# Side-chain substitutions in a minibinder against an Alteromonadales DUF5329 protein

A tyrosine on a target helix is the landmark of this site, with charged residues and a loop bearing leucine and isoleucine nearby. The target is a DUF5329 domain-containing protein from Alteromonadales, and the binder is a 63-residue minibinder. All structures and binding outcomes here come from computation, not measurement.

Target sequence: MKHRLWILVSALFALSPLAYGSEIDKETKQEIQHLLDYVGESGCKYERNGDFHQGEEAVEHIQKKYDYFVDDIETTEDFIAKSATQSLISKKKYMIHCPQQDAVPSGDWLLEELDRYREQQSSQTQ

Starting binder: QEERERKLREFMRKIEEEIRSRGRESKRRITLLFNADKDEFLNYGSEEQFYKFKEKMIEEFVQ

## Step 1: E18I

The E18I variant's predicted grip is looser than the starting design's. E18, in the binder's first helix, hydrogen-bonds to target Y68 and rests against Y68 and L88. Isoleucine cannot make that hydrogen bond, which probably explains the loss.

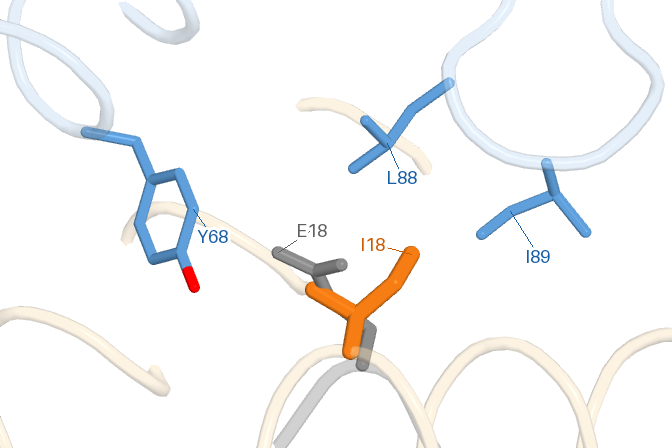
E18I, with the old side chain in gray, the new one in orange, and target Y68, L88 and I89 in blue. In every panel, a dashed line is a polar contact in that particular model; the text counts only contacts that most of the models share.

## Step 2: I15D and Y44Q

For I15D with Y44Q, the predicted outcome is a large loss of affinity. First-helix I15 lies against target I89, while second-helix Y44 has no lasting target contact. A charge beside I89 is plausibly costly, but either substitution could be responsible.

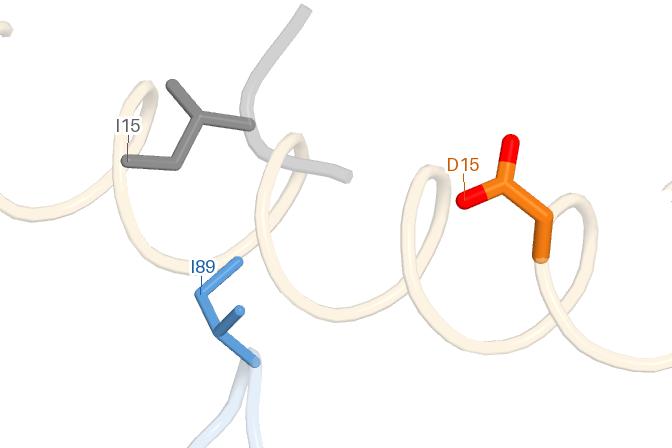
I15D beside target I89, with the variant laid onto the earlier design's pose.

## Step 3: R22P and E40D

This variant is predicted to bind far less tightly than the running best. First-helix R22 leans on target Y68 and forms a salt bridge with D72. Second-helix E40 touches target N49 and hydrogen-bonds to S87 and S90. Proline may disturb the helix and aspartate may fall short of the serines, though the effects cannot be separated.

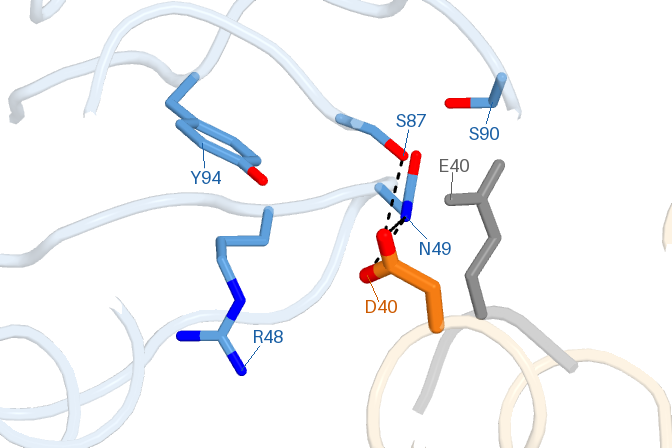
E40D with target R48, N49, S87, S90 and Y94.

## Step 4: Y44G

The Y44G variant's computed affinity drops sharply. Contacts do not explain this, since binder Y44 has no consistent partner on the target. Flexible glycine may destabilize the second helix, or the ring may support the binder's own fold.

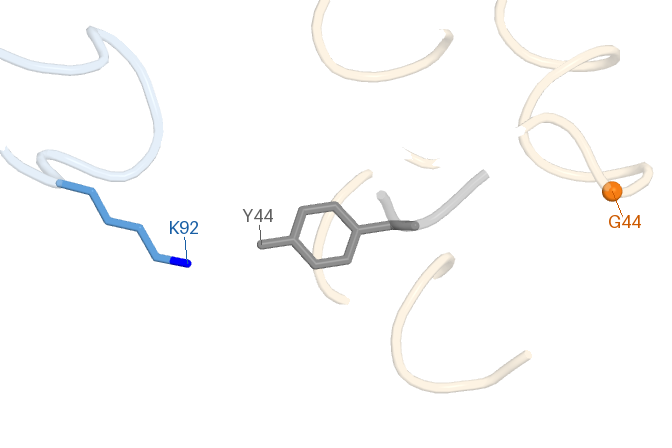
Y44G and target K92, with the variant placed on the earlier design's pose.

## Step 5: D39E

The D39E substitution enhances predicted affinity. Second-helix D39 forms a salt bridge with target R48. Glutamate keeps it and adds a hydrogen bond to target H53, although it also approaches the negative D51. The extra reach seems to outweigh that repulsion, and this variant becomes the running best.

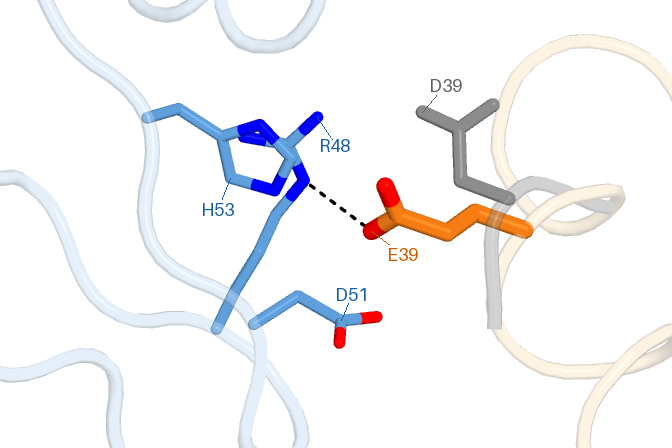
D39E with target R48, D51 and H53.

## Step 6: I15S

With I15S, the modelled grip is much looser than the running best's. Small, polar serine replaces the binder side chain that nestles against target I89. Losing hydrophobic contact is the likely cause, which would also fit the variant containing I15D.

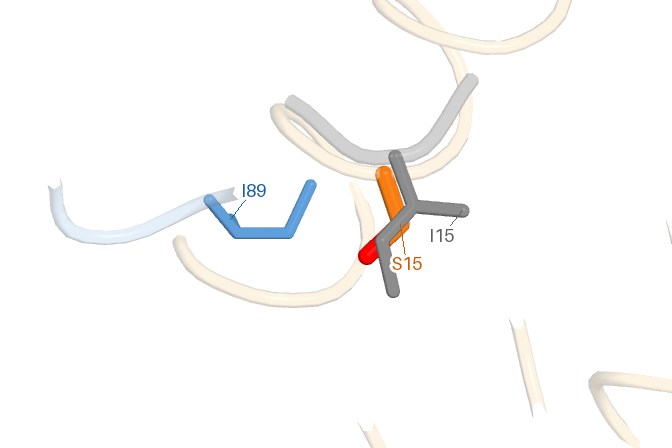
I15S next to target I89.

## Step 7: L33A

For L33A, the prediction is a large loss of affinity. L33, in the binder's second helix, sits against target Y68. Alanine suits a helix but is probably too short to reach the ring.

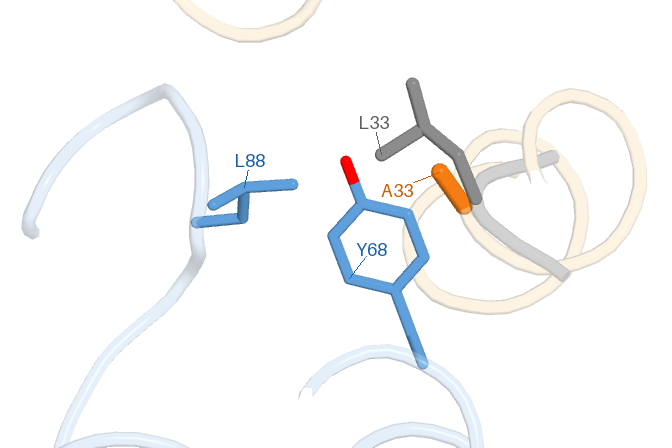
L33A with target Y68 and L88.

## Step 8: E18S and N43M

This pair is expected to bind far less tightly than the running best. Binder E18 hydrogen-bonds to target Y68, whereas second-helix N43 only grazes target N49 and D51. The E18I result points toward the lost glutamate, but methionine may contribute too.

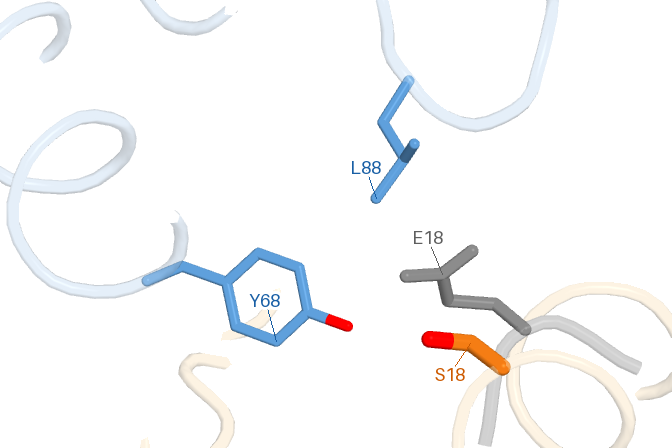
E18S with target Y68 and L88, the variant overlaid on the earlier design's pose.

## Step 9: R29Y

The R29Y variant's predicted affinity falls steeply. Second-helix R29 pairs with target D71 in the starting design, but in the running best it lies along target Y68 and hydrogen-bonds to its backbone. A rigid ring presumably cannot copy the reach of flexible arginine.

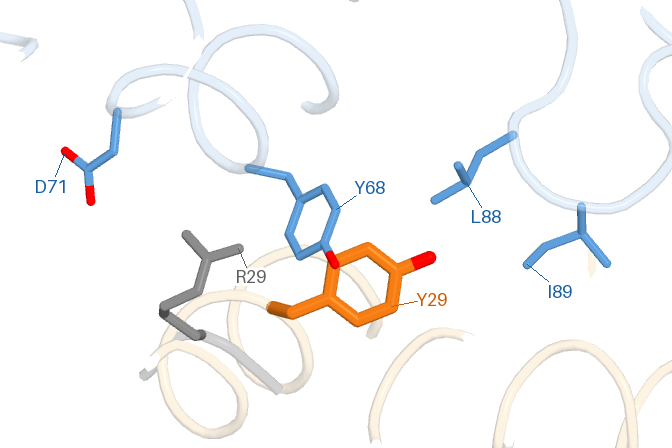
R29Y with target Y68, D71, L88 and I89, shown on the earlier design's pose.

## Step 10: L33V

The L33V substitution greatly reduces computed affinity. Valine is still hydrophobic, but it is shorter than leucine and less comfortable in a helix. Together with L33A, this suggests that the contact with target Y68 depends on leucine's length and shape.

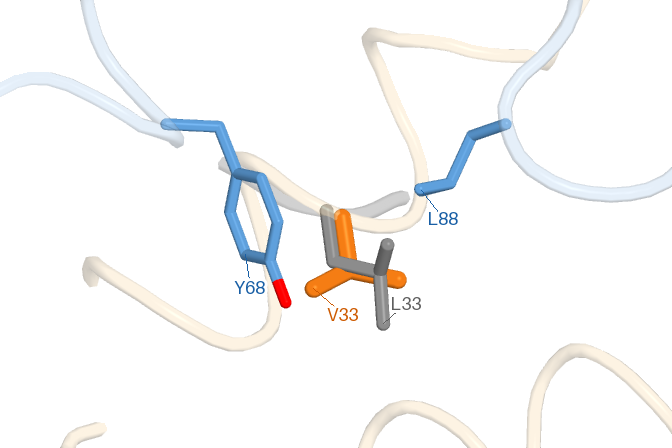
L33V with target Y68 and L88.

## Step 11: R24L

The R24L variant's predicted grip is much tighter than before. R24, in a binder loop, makes no stable target contact, whereas leucine settles against target Y68. Binder E39 also gains contact with target H61. Added hydrophobic cover for the tyrosine is the likely benefit, and R24L joins D39E in the running best.

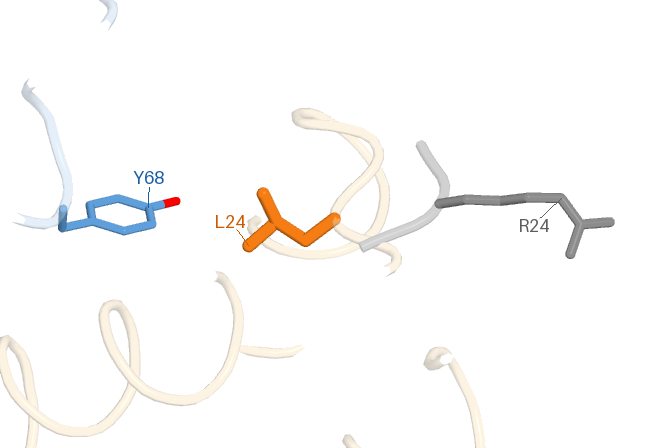
R24L and target Y68, with the old binder laid onto the new pose.

## Step 12: D37I and N43I

For D37I with N43I, the predicted outcome is a gain of affinity. Both sit in the second helix. D37 only brushes target L88 and I89, while I37 packs against them, and I43 turns a glancing contact with target N49 into a firmer one.

Binder E40 shifts too, giving up target N49 and S87 for contact with I89 and hydrogen bonds to the I89 and S90 backbone. Binder A36 loses a backbone hydrogen bond to target H61. Better packing on the target's loops probably explains the gain, though neither substitution can be credited alone. Both are carried forward.

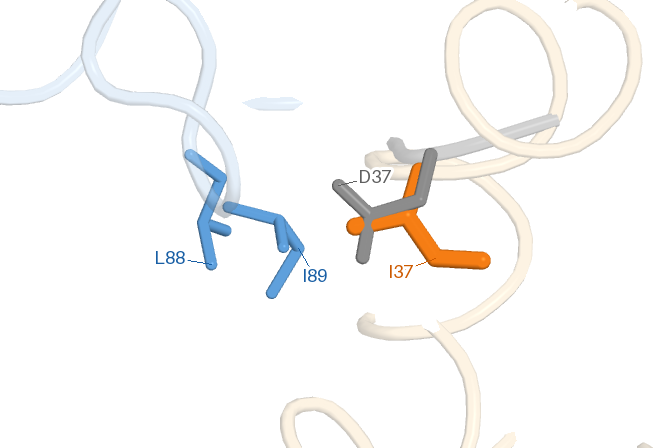
D37I with target L88 and I89.

## Step 13: E39N and E40W

This variant is modelled to bind far less tightly than the running best. Binder E39 pairs with target R48 and touches H61, while binder E40 hydrogen-bonds to the target loop at I89 and S90. Asparagine lacks the charge and bulky tryptophan lacks the carboxylate, so either could do the damage.

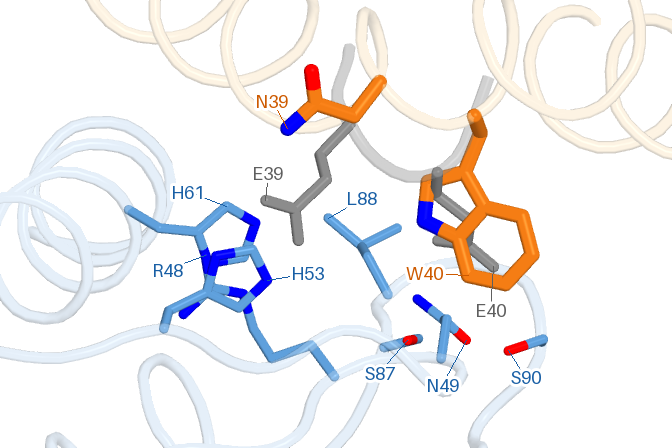
E40W and E39N on the earlier design's pose, with target R48, N49, H53, H61, S87, L88 and S90.

## Step 14: E40Y

The E40Y variant's predicted affinity decreases greatly. An aromatic residue at binder position 40 is therefore costly on its own. The target loop at I89 and S90 appears to prefer a carboxylate at glutamate's reach, consistent with the variants containing E40D and E40W.

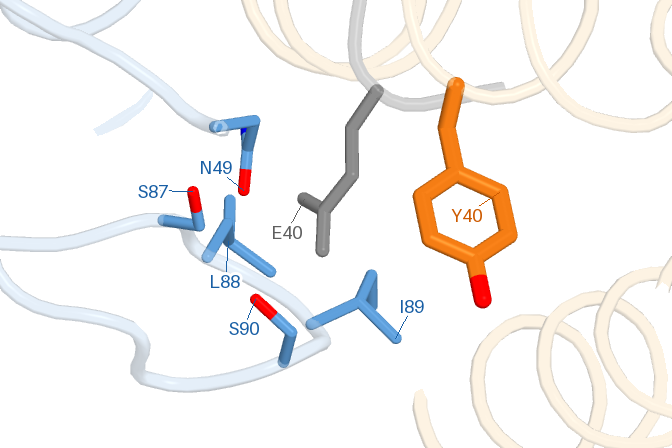
E40Y on the earlier design's pose, with target N49, S87, L88, I89 and S90.

## Step 15: R22E

The R22E substitution strongly reduces expected affinity. Binder R22 lies against target Y68, hydrogen-bonds to it and pairs with D72. Glutamate keeps only a faint contact with Y68, and binder E40 loses its hydrogen bond to the target's I89 backbone. Reversing the charge probably removes an anchor for the first helix.

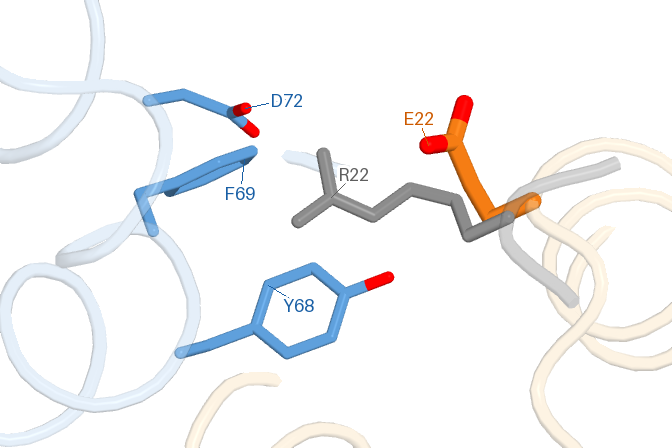
R22E with target Y68, F69 and D72.

## Step 16: K38E

The K38E variant's computed grip is about the same as before. Neither side chain at this second-helix position engages the target consistently, which may be why the reversal is tolerated. The running best keeps K38.

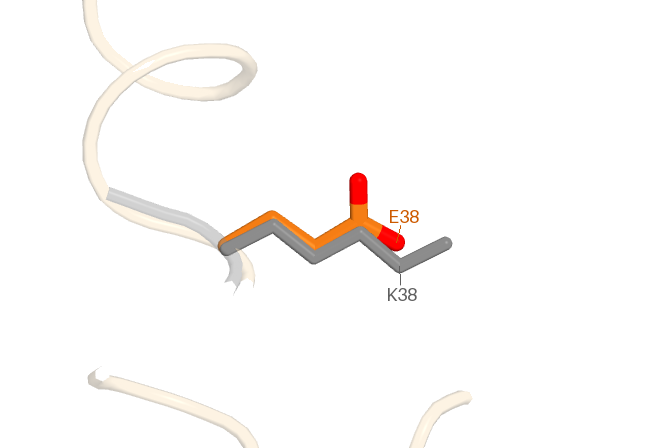
K38E, with no target residue close enough to be drawn.

## Step 17: E39K

For E39K, the predicted outcome is a large loss of affinity. The salt bridge to target R48 gives way to neighbouring positive charges, and binder E40 loses its contacts with target I89. Lysine does pair with target E57, but apparently that cannot compensate.

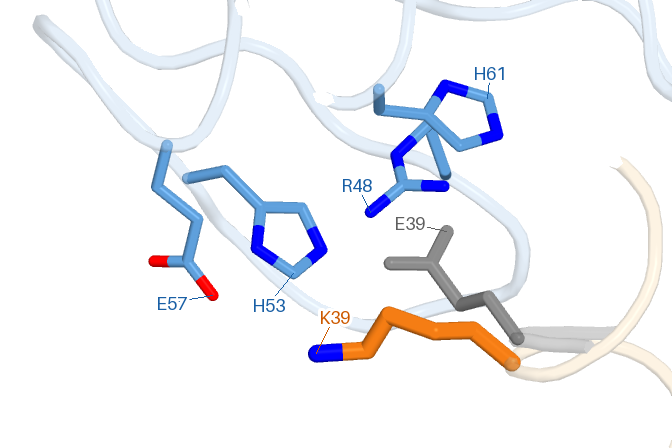
E39K with target R48, H53, E57 and H61.

## The final design: R24L, D37I, D39E and N43I

The best design overall comes from step 12. It is predicted to bind far more tightly than the start, and its interface is modelled with confidence.

Final binder: QEERERKLREFMRKIEEEIRSRGLESKRRITLLFNAIKEEFLIYGSEEQFYKFKEKMIEEFVQ

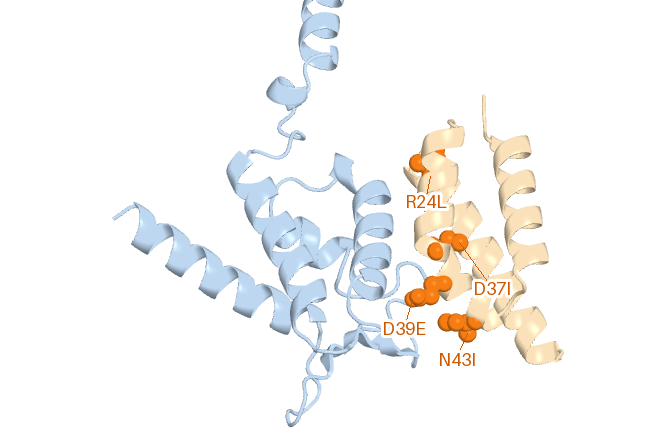
The final complex, with the target in pale blue, the binder in pale orange, and side chains that differ from the start as orange spheres.

## What this target wants from a binder

The predictions favor surrounding target Y68 with leucines at binder positions 24, 32 and 33 and hydrogen bonds from binder E18 and R22, with that arginine also meeting target D72. They favor hydrophobic cover for the target's loops as well: binder F11, I15, I37 and the stem of K14 on I89, I37 on L88, and I43 on N49. Support for F11, K14 and L32 comes from contacts alone, and I37 and I43 are tested only together.

Glutamate is the preferred residue among those tried at binder position 39, facing target R48, and at position 40, facing target I89 and S90. The predictions argue against shrinking binder I15 or L33, replacing E18, reversing the charge at 22 or 39, or placing tyrosine at 29 or 40. They also disfavor glycine at 44, even though that position has no steady hold on the target.